# Editing a minibinder against a CoA-binding protein

The target is a CoA-binding protein from Actinomycetota.

Target sequence: MEFHDPEVIKSILTHYRSWAIVGASASQSRPSHGVMRFLDSLGYQVIPINPNGNEVLGKKCFPSLTAASSEYDIEVVDVFRKPSEVEAIALEAIAIGARAIWFQLGVVNTSAANTAKNGGLQVVMDTCPLIEIPKLGLSFDSWDKSSVQDKLRSTEEF

Starting binder: RFPPFTEEQIEDFLIYLSVLRLFGMSNEEIKEQFIELLEFMDEFEDLDEEEFEELFDYLMERL

Here is the predicted structure of the unmutated complex.
């Protein structure tokens, strides 16, 4: 699959910490919520983007990448939107000076991915940090599987 | 066993669901999120409810 190079995936996950989540949701049933929770638990800076949201995981939600970029240096744009909608998101990611764009599982649009790559961004498509971080065995600031387990156990008691 | 999904996709689903379980999500919460995840994928259009349940049960037995 194009845009699935393990070295690019590893580079993005290890070099960038500031992630804007396009399609952020406060609903626990949404994949974007699970990914935000995971990245936040690992020490990433998670910036929720949703035109209709106010707050997610105690974090201010921004209506657009452009609005968020006035307050944060956004490094990675993580996309949970329909493939038909992502070309505009790729263009906005370029415009704000992001370093990478990550199209989540099922979000497949080769044209948008090429647009982002031609705009100077690193690109990953059709995968997820929830898969790639464990698969690559990555560790961040003392993070390991036991730390994540302990954190989850303390919040899920009863 | 689960066309159109490849063996690599099935392995990736196992990893994904394992992380959700480690975060303490109930089996029902995990099922709801997996449905939402699959709805983004074109392959999901060809799964009926029984086929989904077989896939989900298969994955949950292997966590």
């Amino acid at each position: 699959m194009e845009f699935h190079d393990p070295e690019v995936i590893k580079s993005i996950l290890t070099h960038y910490r500031s992630w804007a989540i396009v399609g952020a949701s406060a609903s626990q049933s949404r994949p974007s919520h699970g990914v935000m929770r995971f990245l936040d638990s690992l020490g990433y800076q998670v910036i929720p983007i949703n035109p209709n949201g106010n707050e997610v995981l105690g974090k201010k939600c921004f209506p657009s990448l452009t609005a968020a970029s006035s307050e944060y240096d956004i490094e990675v744009v993580d996309v949970f939107r329909k493939p038909s909608e992502v070309e505009a998101i790729a263009l906005e990611a370029i415009a704000i000076g992001a370093r990478a764009i990550w199209f989540q599982l099922g979000v497949v649009n080769t044209s948008a991915a090429n647009t982002a790559k031609n705009g100077g961004l690193q690109v990953v498509m059709d995968t997820c940090p929830l898969i790639e971080i464990p698969k690559l065995g990555l560790s961040f600031d003392s993070w390991d599987k036991s730390s994540v387990q302990d954190k989850l156990r303390s919040t899920e008691e009863f | 066993r689960f066309p159109p999904f490849t063996e690599e996709q099935i392995e990736d689903f196992l990893i994904y669901l394992s992380v959700l379980r480690l975060f303490g999500m109930s089996n029902e919460e995990i099922k709801e999120q997996f449905i939402e995840l699959l709805e983004f994928m074109d392959e999901f259009e060809d799964l009926d409810e029984e086929e989904f349940e077989e896939l989900f049960d298969y994955l949950m037995e292997r966590l």

All structures and outcomes here come from computation, not from measurements of affinity.

## Design 1: F23->V, E36->R, F40->Y

The binder is changed by F23->V, E36->R and F40->Y, and the predicted result is weaker binding. In helix 1, the smaller V23 keeps its backbone hydrogen bond to target R37 but no longer nestles against it. In helix 2, R36 replaces a salt bridge to target R30 with a nearby like charge, while Y40 still meets target G106. Lost packing and repulsion may both contribute. The starting binder remains the working design.

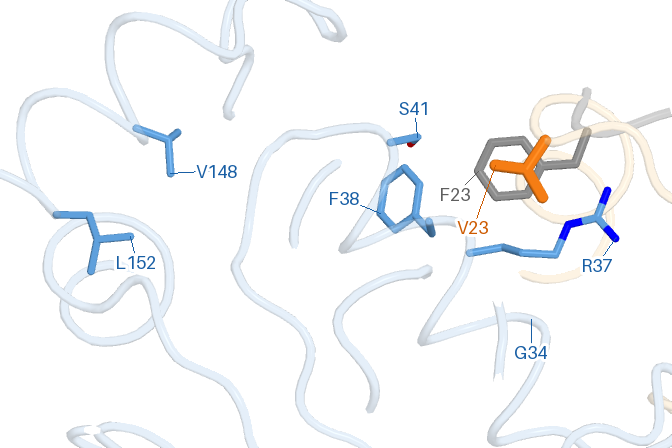
F23->V near target R37 and F38, with the old side chain gray, the new one orange and target residues blue. Only one of the repeated predictions is pictured each time, with dashes for its possible hydrogen bonds; the description keeps to bonds found in a majority of the models.

## Design 2: V19->T, F23->L

The V19->T, F23->L variant is predicted to bind more avidly than the working design. Threonine, similar in size to valine, keeps touching target F38 and L130 and adds a hydrogen bond to the L130 backbone. L23 preserves phenylalanine's contacts with target R37 and F38. The new bond is a plausible benefit, though neither edit is tested alone. Both are carried forward.

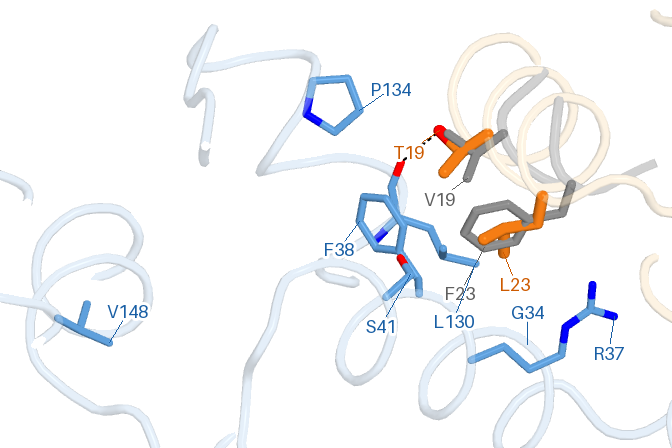
V19->T and F23->L among target R37, F38 and L130.

## Design 3: L20->R, Q33->M

For L20->R with Q33->M, the model expects binding to fall sharply. R20 gains a hydrogen bond to the backbone of target P31, but brings charge beside the nonpolar target L130. M33, in helix 2, cannot make glutamine's hydrogen bonds to the backbone of target Q28 and R30. Either could be costly, and both are discarded.

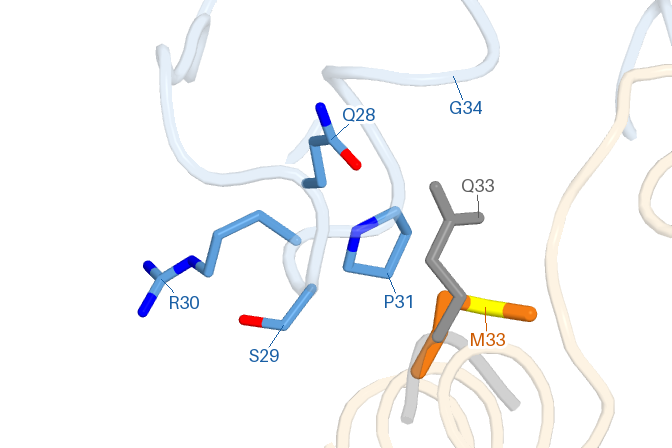
Q33->M beside target Q28, S29, R30 and P31.

## Design 4: E8->N, E36->I

With E8->N and E36->I introduced, predicted affinity holds steady. E8, in helix 1, only grazes target K135, so N8 has little to lose. I36 gives up the salt bridge to target R30 but lies against target S29, R30 and P31, suggesting that nonpolar contact can substitute. The working design is unchanged.

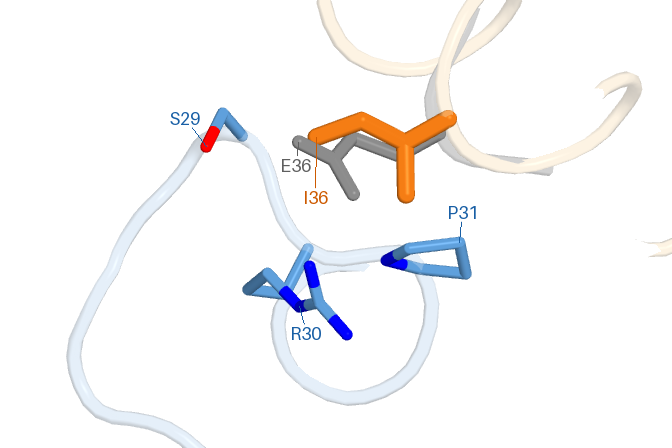
E36->I beside target S29, R30 and P31.

## Design 5: Y16->N, L37->I

Y16->N and L37->I render the modelled binder far less sticky. The ring of Y16, in helix 1, spans target L105, C128, L130 and I131, whereas the small, polar N16 reaches only L130. The binder docks differently, and helix 2 residue 37 moves from target L105 to P134. The ring may anchor the original pose, although I37 could share responsibility. Neither edit is kept.

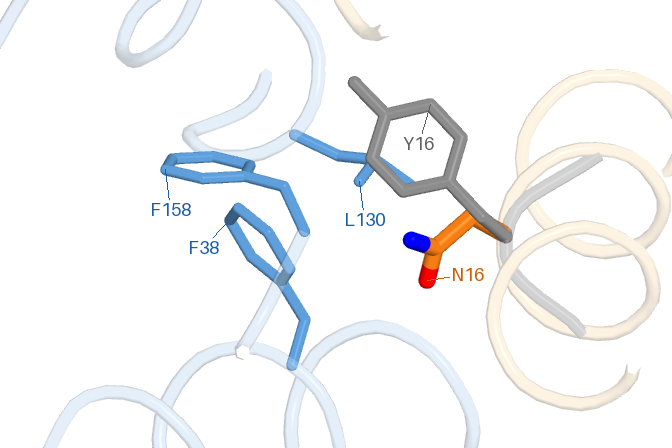
Y16->N near target F38 and L130, with the old binder laid onto the new pose.

## Design 6: D12->M, E36->P

The edits D12->M and E36->P bring a large predicted impairment. M12, in helix 1, still touches target I131 but forfeits the salt bridge to target K135. P36 loses the bridge to target R30 and most of its packing. Since I36 tolerates losing that bridge, likelier causes are the missing D12 charge or proline's disruption of helix 2. The pair is dropped.

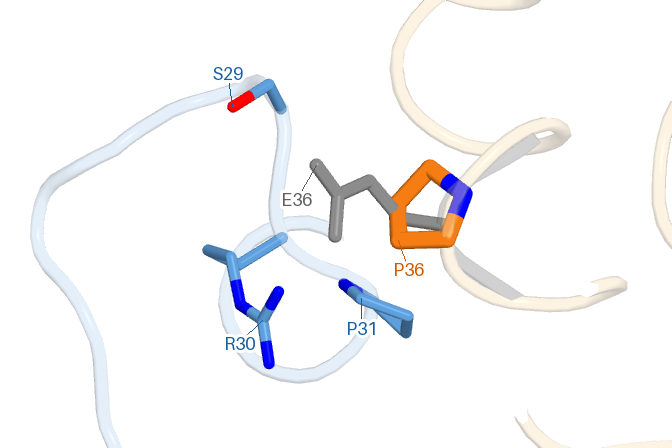
E36->P near target S29, R30 and P31.

## Design 7: E8->Y, E29->N, E32->M

The variant with E8->Y, E29->N and E32->M is expected to bind about as well as the working design. Y8 finds no lasting partner. In helix 2, N29 hydrogen-bonds to target Q28 and M32 settles against target S29, where the glutamates made only glancing contact. Extra contact with this loop brings no evident reward, so the working design stands.

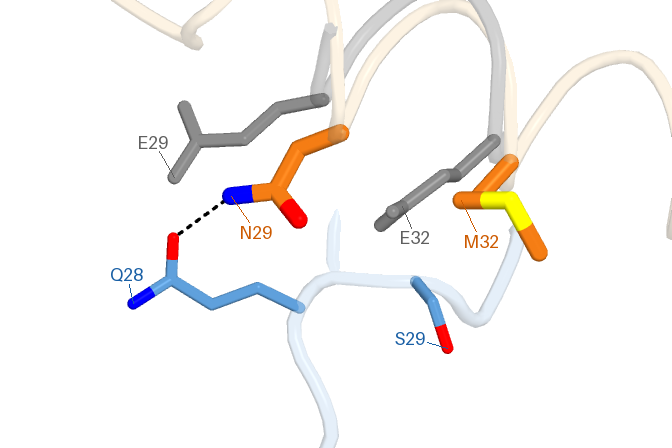
E29->N and E32->M beside target Q28 and S29.

## Design 8: F40->M, E45->K

For F40->M with E45->K, binding is expected to rise. F40 rests on target G106, while the flexible M40 only brushes target L105, G106 and V107. Loop residue 45 has no steady target contact before or after. Binder Q33 regains contact with target P31, but the contacts do not clearly explain the gain. Both edits join the working design.

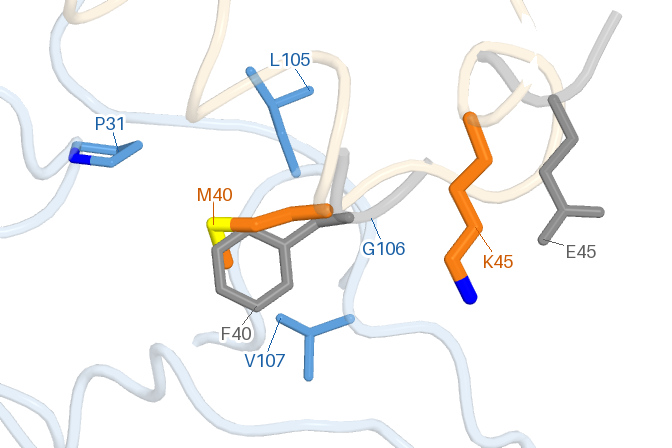
F40->M and E45->K, shown with target L105, G106 and V107.

## Design 9: M25->I, L37->V

With M25->I and L37->V in place, computed affinity stays level. Loop residue I25 sits more firmly against target R37 than methionine does. V37 still touches target P31 and L105, so a shorter nonpolar side chain appears sufficient. The working design keeps M25 and L37.

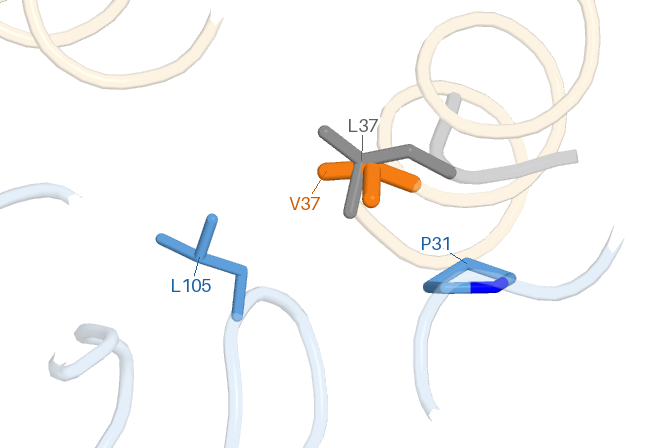
L37->V beside target P31 and L105.

## Design 10: D12->Y, L20->Y

D12->Y and L20->Y make the binder much less sticky in the prediction. No reliable docking emerges, so the new contacts are unknown. Y12 removes the charge that pairs with target K135, and Y20 puts a bulky polar ring where leucine meets target L130. Either might unsettle helix 1, and neither is retained.

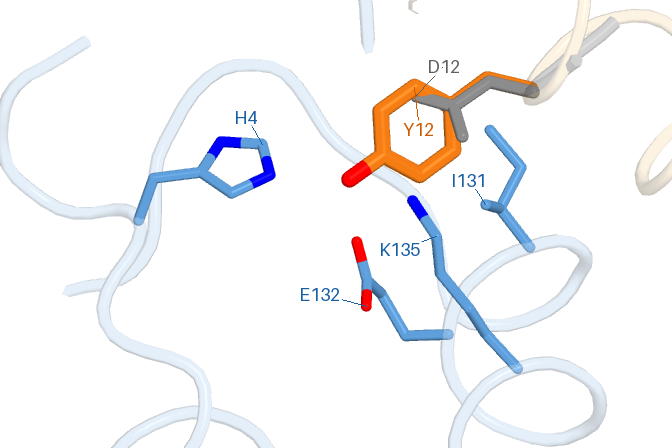
D12->Y near target I131 and K135, with the variant laid onto the earlier design's pose.

## Design 11: T19->F, E32->N, M41->I

The binder receives T19->F, E32->N and M41->I, and a steep loss of binding is predicted. F19 extends to target P134 but cannot hydrogen-bond to the backbone of target L130, and binder L20 loses contact with L130. N32 skims target S29 as before, while loop residue I41 gains contact with target L105 and G106. Crowding and the lost bond at 19 are plausible causes. All three edits are set aside.

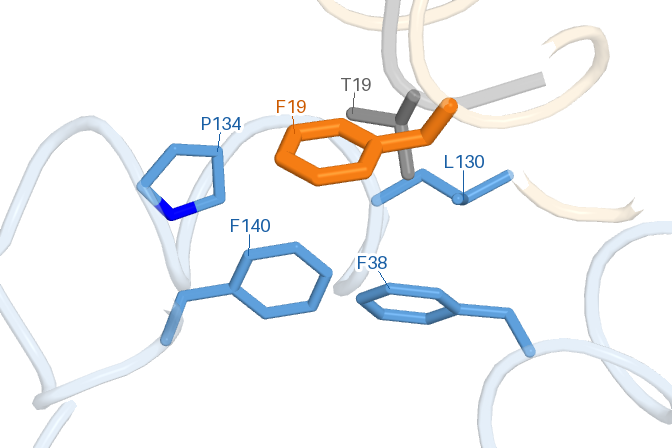
T19->F among target F38, L130 and P134.

## Design 12: R1->Q, L37->V, L55->V

The R1->Q, L37->V, L55->V variant is predicted to bind more tightly than the working design. V37 keeps leucine's contacts with target P31 and L105, and binder E29 and E32 settle against target Q28 and S29. Neither the terminal residue 1 nor helix 3 residue 55 holds a steady target contact. Because L37->V also appears in the neutral design 9, the source of the gain is unclear. All three edits are carried forward.

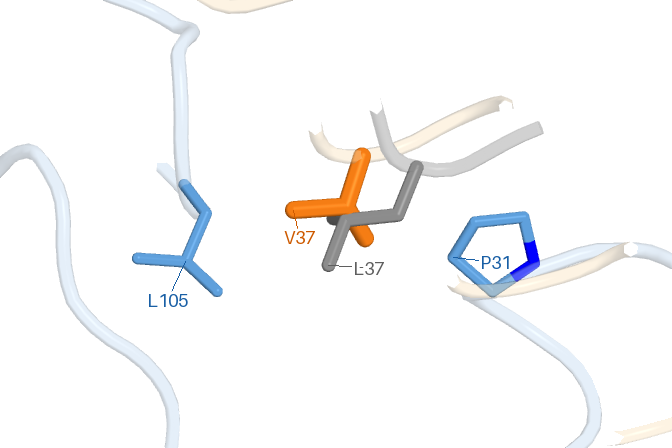
L37->V next to target P31 and L105.

## Design 13: L22->K, E36->W

For L22->K with E36->W, the model expects binding to hold. K22, in helix 1, just reaches target W143, where leucine has no lasting contact. W36 loses the salt bridge but still lies against target R30 and P31, again suggesting that packing suffices here. The working design stays as it is.

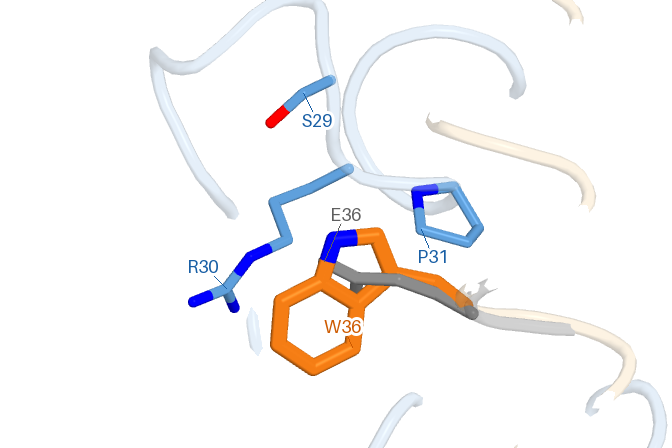
E36->W beside target S29, R30 and P31.

## Design 14: L20->V, L23->F

With L20->V and L23->F introduced, predicted affinity falls. The shorter V20 keeps target L130 but no longer reaches target G34. F23 contacts target R37 and F38 just as leucine does, so any penalty there is not apparent from its contacts. Both leucines are retained.

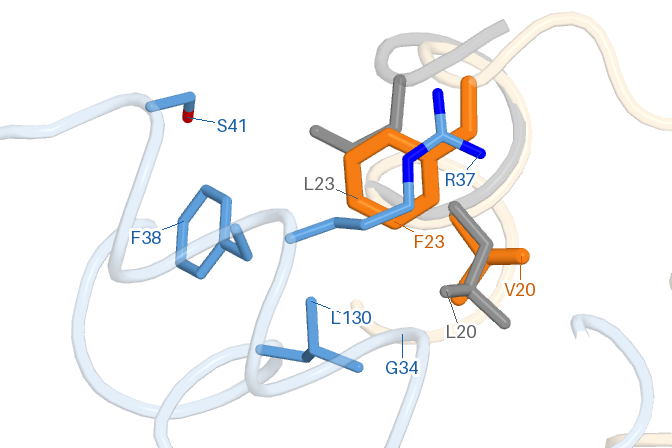
L20->V and L23->F among target G34, R37, F38 and L130.

## Design 15: Y16->R, E32->R, V37->I

Y16->R, E32->R and V37->I leave the modelled binder far less sticky. The pose shifts, with R16 touching target F38 and L130 but abandoning L105, C128 and I131. R32 leaves target S29, and I37 moves to target P134. A largely nonpolar patch probably suits tyrosine better than arginine, but as in design 5, the accompanying I37 prevents a firm attribution. None is kept.

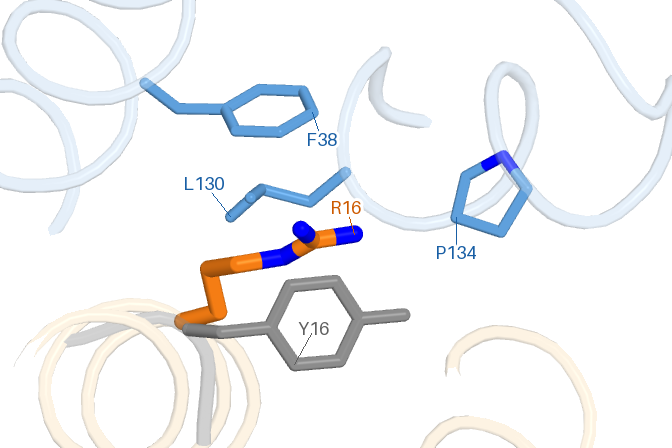
Y16->R near target F38, L130 and P134, with the old binder laid onto the new pose.

## Design 16: T19->W, M25->W

The edits T19->W and M25->W severely impair predicted binding. The model cannot place this binder with confidence. W19 replaces the small hydrogen-bonding threonine beside target L130, and W25 adds bulk where methionine meets target R37. Together with design 11, this suggests that position 19 has little room for rings. Both edits are discarded.

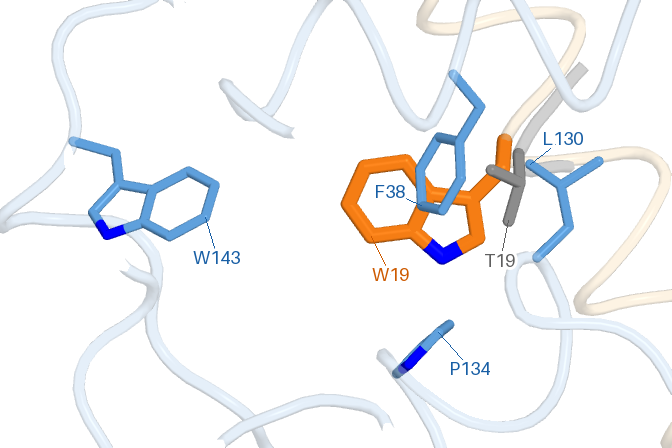
T19->W among target F38, L130, P134 and W143.

## Design 17: L22->N, E36->W, M40->Y

The L22->N, E36->W, M40->Y variant is expected to match the working design in binding. N22 stays clear of the target, W36 again trades its salt bridge for packing alone at target R30 and P31, and Y40 meets target G106 as methionine does. Position 40 apparently tolerates a ring. The working design is unchanged.

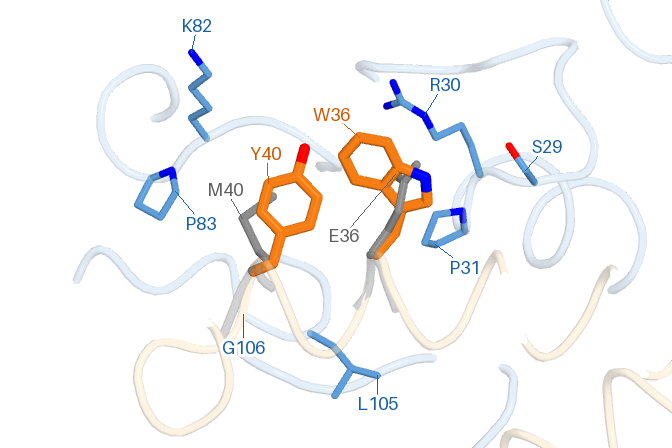
E36->W and M40->Y near target R30, P31, L105 and G106.

## The resulting binder

Design 12 is the best overall and is predicted to bind far better than the start, through a confidently modelled interface. It carries R1->Q, V19->T, F23->L, L37->V, F40->M, E45->K and L55->V.

Final sequence: QFPPFTEEQIEDFLIYLSTLRLLGMSNEEIKEQFIEVLEMMDEFKDLDEEEFEEVFDYLMERL

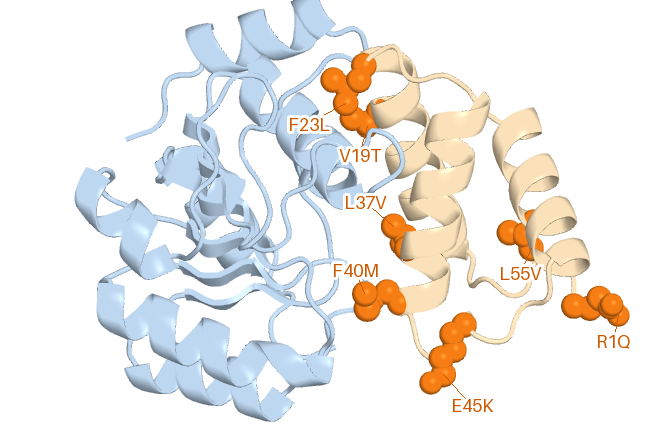
The final complex, with the target pale blue, the binder pale orange and side chains that differ from the start as orange spheres.

## What the predictions favor

Because the edits come in groups, these preferences are inferences. Binder helix 1 appears to carry much of the interface. The predictions favor an acidic residue at 12 opposite target K135 and tyrosine at 16 across target L105, C128, L130 and I131, with the unedited I15 alongside. Position 19 suits a small side chain, especially threonine bonding to the backbone of target L130. Leucines suit 20, against target G34 and L130, and 23, against target R37 and F38.

In helix 2, the predictions favor glutamine at 33 for hydrogen bonding to the backbone of target Q28, and valine or leucine at 37 against target P31 and L105. Position 36 accepts glutamate, isoleucine or tryptophan, and 40 accepts methionine or tyrosine. Positions 8, 22 and 29 appear permissive.

The predictions disfavor designs that remove the charge at 12, replace the ring at 16, put rings at 19, replace leucine at 20, or place proline or arginine at 36. Isoleucine at 37 also warrants caution, since it appears only in designs that shift pose.